The target is a DUF6879 domain-containing protein from Actinomycetes.

Target sequence: MLDLLAPVLATEQGERLTRPAYKQDFREREEAIRDGSSWKLERRQHFEEQGSPSRDALRRGDWDEALRLLADRRDTLAAAVQEETRRGYAFHRVRVVEKPLTPYVQWELHSQRQRAQYGQRIRVVPAERVAASESTHPLPELVVLGSHTLFQVLYTETGVANGAIRYTDRDLVTRWENYIKALYAVGEDVISYFDREVARLDPPTLSAGRE

Starting minibinder sequence: GVRFRSADDREILREALRAARELRAAGVGNADLKRRYALVIYPGYRAAQRYAPQVRDVDPEGVNYEALFDPDNFNINHPESAEQLIKLIELLLR

Structure prediction before any mutation:
Amino acid sequence: MLDLLAPVLATEQGERLTRPAYKQDFREREEAIRDGSSWKLERRQHFEEQGSPSRDALRRGDWDEALRLLADRRDTLAAAVQEETRRGYAFHRVRVVEKPLTPYVQWELHSQRQRAQYGQRIRVVPAERVAASESTHPLPELVVLGSHTLFQVLYTETGVANGAIRYTDRDLVTRWENYIKALYAVGEDVISYFDREVARLDPPTLSAGRE
Amino acid sequence: GVRFRSADDREILREALRAARELRAAGVGNADLKRRYALVIYPGYRAAQRYAPQVRDVDPEGVNYEALFDPDNFNINHPESAEQLIKLIELLLR
């Protein structure tokens, strides 16, 4: 059991960025990393992605097509991992999972299993393991780049991306990086989790209660 | 035009554009071409993302930058991703 509590995240310590400004700043900082690591904490059980052919297929109930479109990405994934390896760069993802799985997370775990087959570093943490840190609100959506920058990624209630808050205070960034590392260390490899908890599930039924 | 940070970035974009156009012409069923071209196209995708801010406000065709540059969605083998990337690189190289 992880006894480490999430650090305080005081939004006044950060700088609000629009979605385009966040995406540009993220890219520039990530591209500068050599022989380093980044750490993502993913807590939401649903995101509204636009322009994803696989997610669009899921949204219209075409599960077989959604999975086929994920499989079609293999060449892109292989190229991406080759680039990370060349730079000595390692991106780590912690996916916090609630049960029962939402349709989004069920679909996403197929995507993440595939990514892990190509060498991406993804571990699953059950939501009950972070409950001590969530007495007043869920954990935020976070990514720490290269031990120097923390982004809190913002979303609307329905899961639409809405920019970010950037933090560069070294003590704050280090505490959050250490928290995400600790979750990753006790997390289950996503392939192992998938084979046990996801592989035998029926296709998801789209929830009427999301709006 | 676009101010490139290096001549290498311009050449990466040119090579990716050529590869993406050739893959589009060959169709999606050629697995060997898909693999070979992905290794050329992906560096161009990263470079295009780097330079997209210089043309975003003057892009009359309205490339869907959010969808194109979502790493969970980008798939060079999907026609919409390929077409959006080609359109953007053409604009960057004008």

All structures and effects on binding described here are computed, and none has been measured.

## Step 1: Positions 34, 38 and 75

The binder takes three mutations: lysine 34 to tryptophan, alanine 38 to valine and asparagine 75 to methionine. Lys34 grazes target Asp72 and Asp75, Ala38 rests against target Asp75, and Asn75 hydrogen-bonds to target Asp72 while touching Arg73.

Predicted binding is far weaker, so the starting design remains the template for further mutations. The variant cannot be placed reliably on the target, and no single mutation can be blamed.

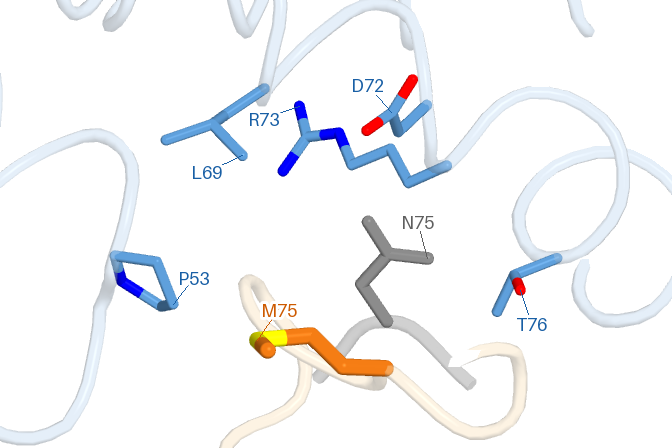
Asparagine 75 (gray) to methionine (orange), with target Asp72, Arg73 and Thr76 in blue. The close-ups each come from a single predicted structure, whose polar contacts are dashed; the text counts only contacts that most of the models share.

## Step 2: Position 43

In the binder's second helix, proline 43, which has no lasting target contact, changes to arginine.

The calculation favors this variant, and it becomes the template. Arg43 lies against target Glu83 and forms a salt bridge that probably outweighs repulsion from target Arg86. Removing a proline may also steady the helix.

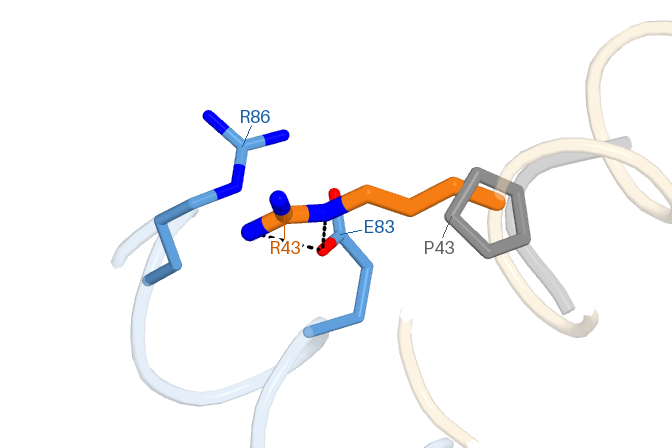
Proline 43 to arginine, with target Glu83 and Arg86.

## Step 3: Position 72

Aspartate 72 changes to glutamate. This binder loop residue forms a salt bridge with target Arg115 and a backbone hydrogen bond with Arg73, close to the like-charged Glu49.

Computed binding is about the same, and the template keeps aspartate. Glu72 retains the backbone bond but pairs with target Arg93 instead, apparently an even trade.

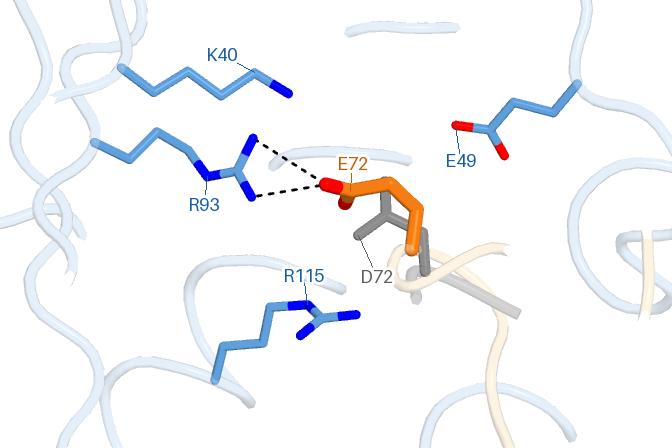
Aspartate 72 to glutamate, with target Glu49, Arg93 and Arg115.

## Step 4: Position 69

Phenylalanine 69, in the binder's third helix, changes to aspartate. The ring only brushes target Lys23.

Computed binding goes up sharply, and Asp69 joins the template. It too hardly reaches Lys23, but binder Tyr42 now touches target Thr76, and binder Asp72 gains a salt bridge to target Arg93 and a backbone hydrogen bond to Arg115. The benefit may be indirect, since the contacts of position 69 do not explain it.

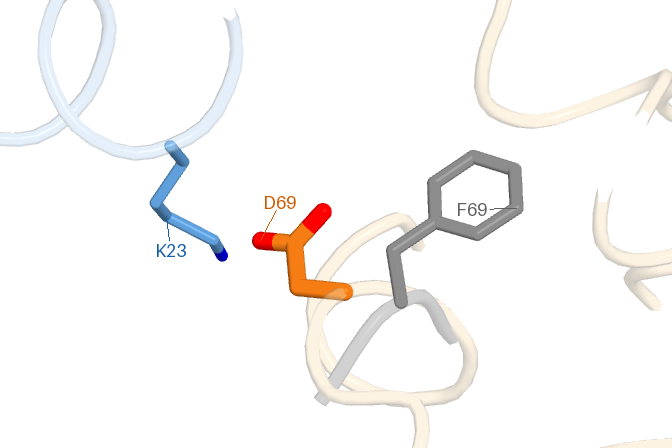
Phenylalanine 69 to aspartate, with target Lys23.

## Step 5: Position 38

Alanine 38, which sits in the second helix against target Asp75, changes to methionine.

The variant scores far below the template and is dropped. Met38 reaches target Thr76 as well as Asp75, and binder Lys34 gains a salt bridge to Asp75. Extra contacts need not mean a better fit: the long side chain probably crowds a spot suited to a methyl group.

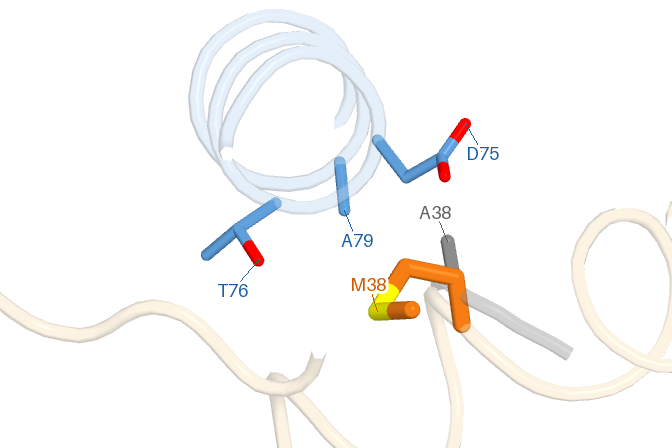
Alanine 38 to methionine, with target Asp75, Thr76 and Ala79.

## Step 6: Positions 5, 42 and 50

This step combines arginine 5 to lysine, tyrosine 42 to leucine and arginine 50 to tryptophan. Arg5 has no regular partner, Tyr42 covers target Thr76, Ala79, Ala80 and Glu83, and Arg50 forms a salt bridge with target Glu31.

The set is computed to be unfavorable and is not kept. Leu42 covers only the two alanines, while Trp50 lies against target Arg27, Glu28 and Glu31 with no charge to pair. Reduced coverage and lost charge pairing may both contribute.

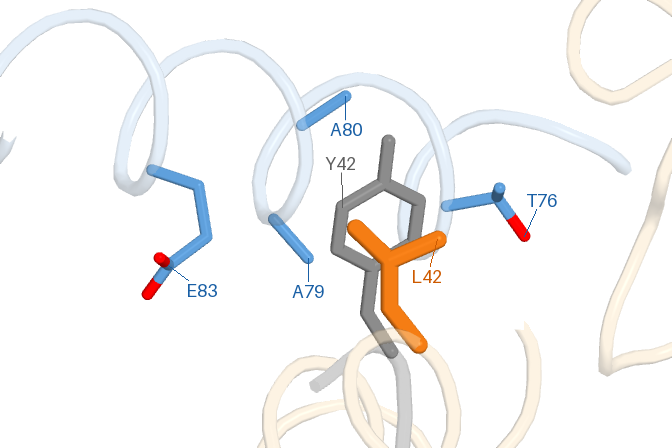
Tyrosine 42 to leucine, with target Thr76, Ala79, Ala80 and Glu83.

## Step 7: Position 72

Aspartate 72 to glutamate returns, now with Asp69 in the template. Here binder Asp72 forms salt bridges with target Arg93 and Arg115.

The variant scores level with the template, which stands. Glu72 keeps the Arg93 bridge and a backbone hydrogen bond to Arg115, suggesting that the bridge to Arg115 is dispensable.

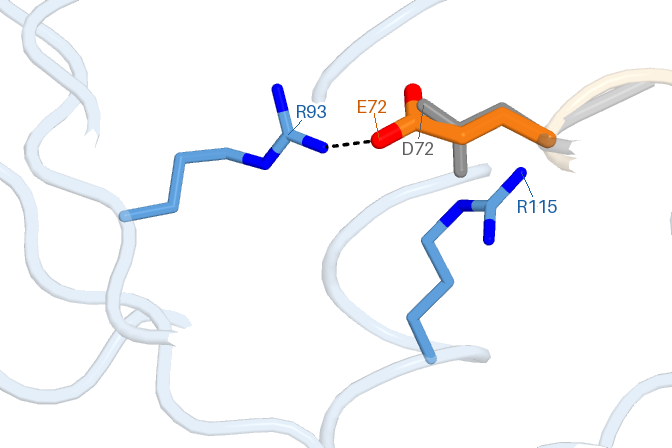
Aspartate 72 to glutamate, with target Arg93 and Arg115.

## Step 8: Position 77

Asparagine 77 changes to tyrosine. From the binder's loop, its amide hydrogen-bonds to target Asp75 and the backbone of target Asp72.

The calculation strongly disfavors the mutation, so Asn77 stays. Tyr77 makes neither bond, and neighboring Ile76 loses its backbone hydrogen bond to target Thr76. The bulky ring may be pushing the loop out of place.

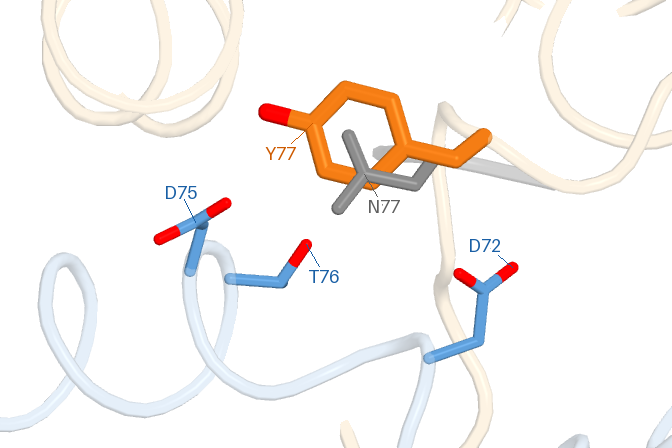
Asparagine 77 to tyrosine, with target Asp72, Asp75 and Thr76.

## Step 9: Position 72

Aspartate 72 to glutamine removes the binder charge that pairs with target Arg93 and Arg115.

Predicted binding hardly moves, and the template is unchanged. Gln72 hydrogen-bonds to Arg93 and preserves the backbone bond to Arg115, so a neutral polar side chain seems sufficient.

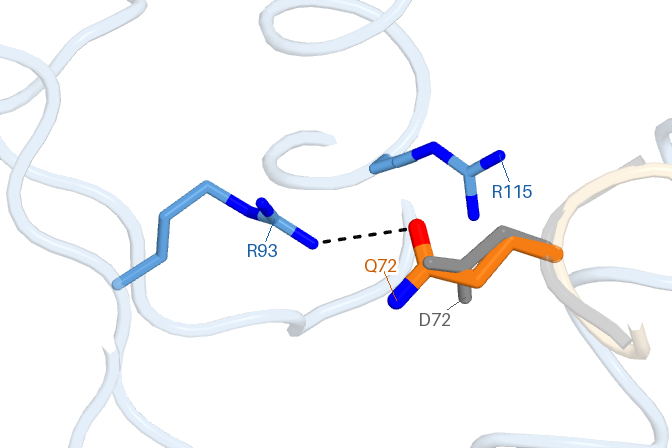
Aspartate 72 to glutamine, with target Arg93 and Arg115.

## Step 10: Positions 38, 50 and 78

The mutations are alanine 38 to tyrosine, arginine 50 to lysine and histidine 78 to tyrosine. The old residues contact target Asp75, Glu31 and Pro53, respectively.

Computed binding goes down steeply, and the set is discarded. Tyr78 adds contacts with target Leu69 and Arg73, but Lys50 lacks the Glu31 salt bridge and binder Asn77 loses its bond to target Asp75. Crowding by Tyr38 would fit step 5, though its effect is not isolated.

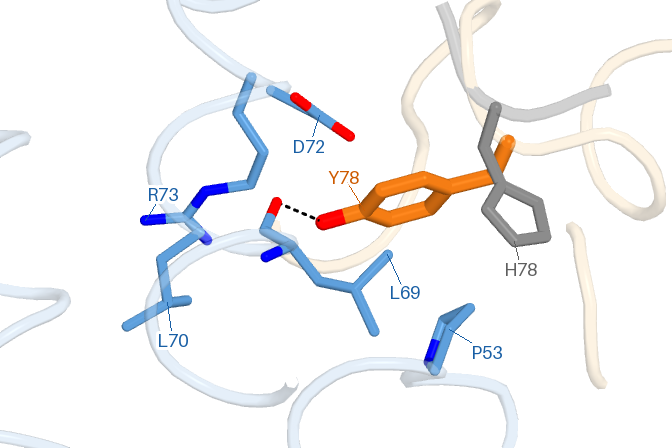
Histidine 78 to tyrosine, with target Pro53, Leu69 and Arg73.

## Step 11: Position 64

Asparagine 64, a binder loop residue without a stable target partner, changes to aspartate.

The calculation is indifferent, and Asn64 stays. Asp64 also finds no partner, which likely explains why the added charge matters little.

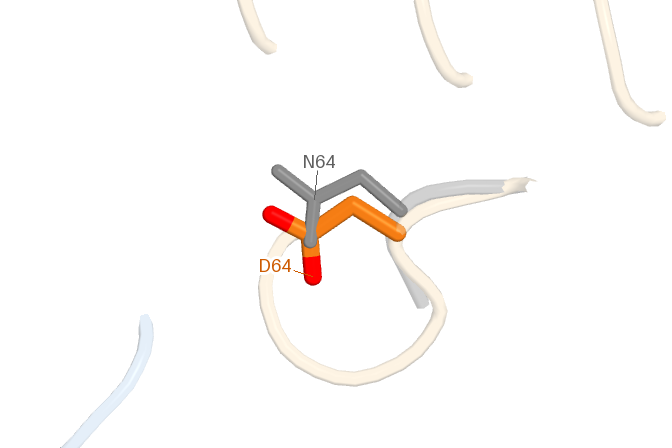
Asparagine 64 to aspartate, with no target residue near enough to draw.

## Step 12: Position 42

Tyrosine 42 to serine removes the ring that spans target Thr76, Ala79, Ala80 and Glu83.

Predicted binding is much weaker, so the template keeps tyrosine. Ser42 only skims Ala79, and binder Leu39 and Arg46 lose contact with target Ala79 and Glu30, respectively. The target's small alanines probably leave a flat patch that needs a broad side chain to cover it.

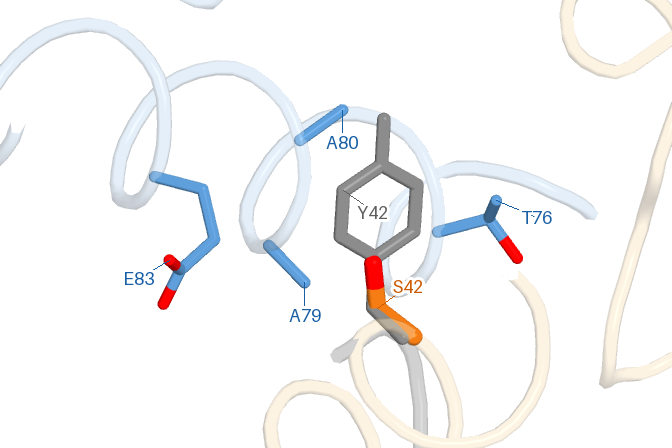
Tyrosine 42 to serine, with target Thr76, Ala79, Ala80 and Glu83.

## Step 13: Position 38

Alanine 38, in contact with target Asp75, changes to leucine.

This scores below the template and is set aside. Leu38 touches target Asp75 and Ala79, while binder Asp72 loses its salt bridge to target Arg93. As with methionine, added bulk may shift how the binder sits.

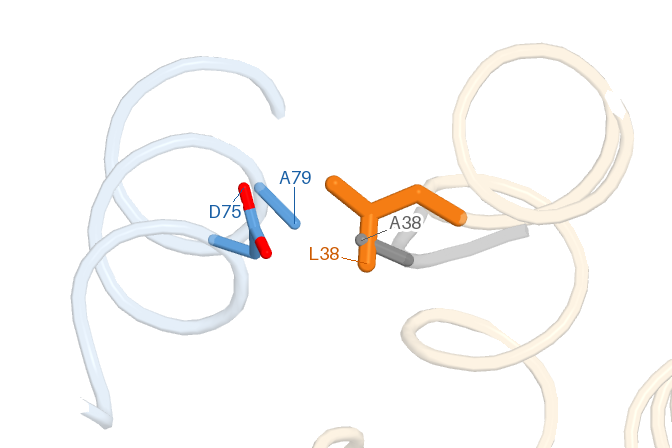
Alanine 38 to leucine, with target Asp75 and Ala79.

## Step 14: Positions 72, 77 and 81

Aspartate 72 to glutamate comes with asparagine 77 to glycine and serine 81 to histidine. Binder Asp72 pairs with target Arg93 and Arg115, Asn77 bonds to target Asp72 and Asp75, and Ser81, in the fourth helix, has no persistent contact.

The combination is computed to be favorable and becomes the template. Glu72 keeps the Arg93 bridge, while His81 hydrogen-bonds to the backbone of target Gly51 and rests on Pro53. Gly77 gives up the amide's bonds, but binder Lys34 now pairs with target Asp72. His81 is a plausible contributor, though no variant isolates it. The tolerance of glycine suggests that step 8 reflects bulk more than lost amide bonds.

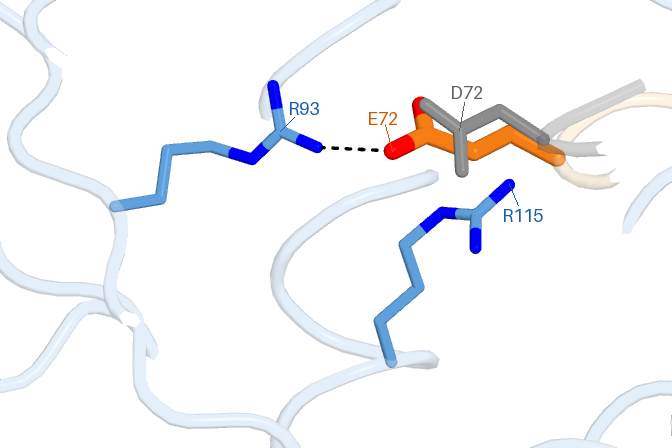
Aspartate 72 to glutamate, with target Arg93 and Arg115.

## Step 15: Position 37

Tyrosine 37, in the binder's second helix but not engaging the target, changes to tryptophan.

Computed binding holds steady, and Tyr37 is retained. Trp37 is equally unengaged, so the interface probably feels little of the swap.

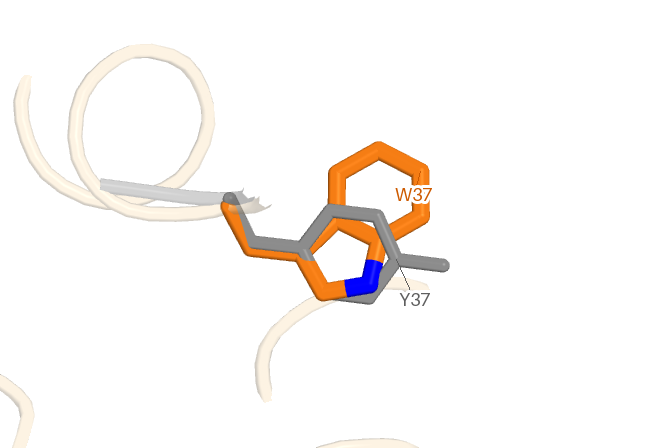
Tyrosine 37 to tryptophan, with no target residue close enough to show.

## Step 16: Positions 42, 73 and 77

This step joins tyrosine 42 to glutamate, asparagine 73 to tryptophan and glycine 77 to arginine. Tyr42 covers target Ala79, Ala80 and Glu83. Asn73 bonds to the backbone of target Gln50 and touches Gly51 and Ser52, while Gly77 grazes target Asp72.

The set is heavily disfavored by the calculation and is dropped. No dependable bound structure emerges, so the cause is uncertain. An acid near target Glu83 and added bulk in the binder's loop are both candidates.

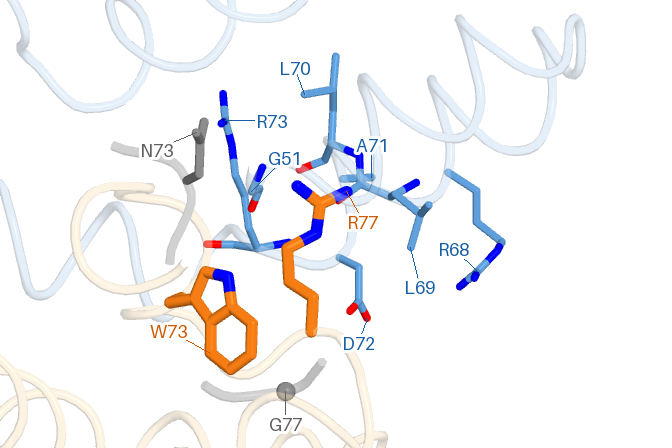
Asparagine 73 to tryptophan and glycine 77 to arginine, overlaid on the template's pose, with target Gly51, Asp72 and Arg73.

## Step 17: Position 67

Alanine 67, in the third helix and just within reach of target Gly51, changes to arginine.

Predicted binding is essentially unchanged, so Ala67 stays. Arg67 touches Gly51, bonds to the backbone of target Gln50 and forms a salt bridge with target Asp56. The cost of immobilizing a flexible, well-hydrated side chain may cancel these gains.

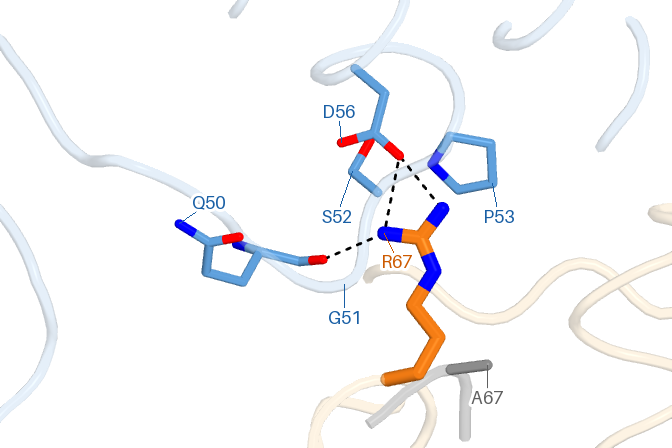
Alanine 67 to arginine, with target Gln50, Gly51 and Asp56.

## Step 18: Positions 38, 72 and 76

The mutations are alanine 38 to histidine, glutamate 72 to tyrosine and isoleucine 76 to glutamine. Ala38 meets target Asp75, Glu72 engages target Arg93 and Arg115, and Ile76 lies against target Thr76 with a backbone hydrogen bond.

The variant scores far below the template. His38 reaches target Ala79, Tyr72 trades the Arg93 salt bridge for contacts including target Glu84, and Gln76 loses its hold on Thr76. Crowding at position 38 and a loosened loop are plausible causes that cannot be separated here.

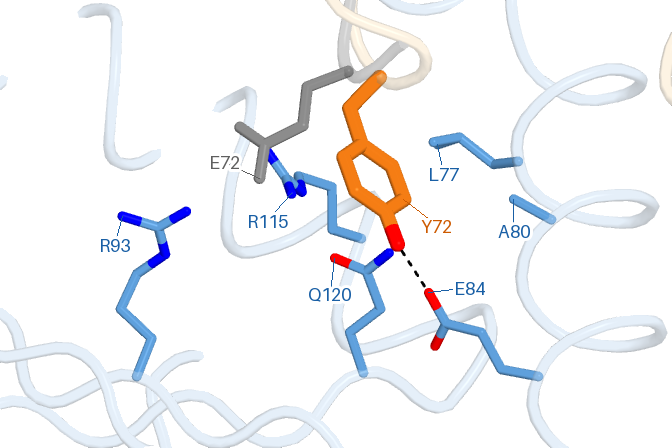
Glutamate 72 to tyrosine, with target Glu84, Arg93, Arg115 and Gln120.

## What the predictions favor

The best design comes from step 14 and has far stronger predicted binding than the start. It carries Arg43, Asp69, Glu72, Gly77 and His81.

Final sequence: GVRFRSADDREILREALRAARELRAAGVGNADLKRRYALVIYRGYRAAQRYAPQVRDVDPEGVNYEALDDPENFNIGHPEHAEQLIKLIELLLR

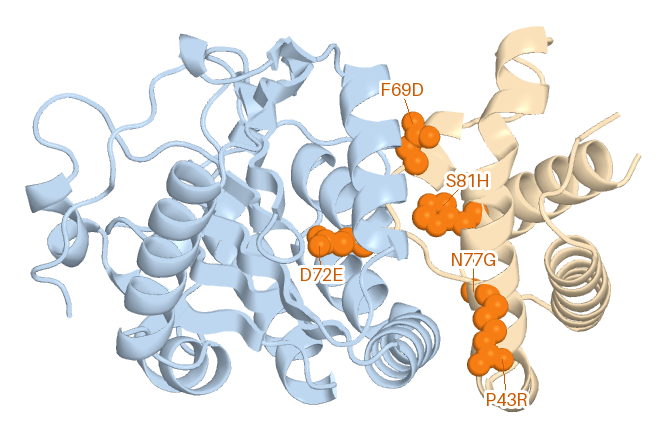
The whole final complex, with the target pale blue, the binder pale orange and the mutated side chains as orange spheres.

In the binder's second helix, the predictions favor a small alanine at 38 against target Asp75, a broad tyrosine at 42 over target Ala79 and Ala80, and an arginine at 43 paired with target Glu83. Binder Lys34 and Arg50 supply further positive charges for target acids. At position 69, aspartate is strongly preferred to phenylalanine despite little direct contact.

The binder's loop from 72 to 78 carries much of the remaining interface. Position 72 accepts aspartate, glutamate or glutamine facing target Arg93 and Arg115, while Asn73, Asn75 and Ile76 provide hydrogen bonds and close packing. Glycine at 77 and histidine at 81, the latter beside target Pro53, are favored together with Glu72.

The calculations argue against enlarging position 38, shrinking position 42 or placing a bulky residue at 77, even when the mutation brings new contacts.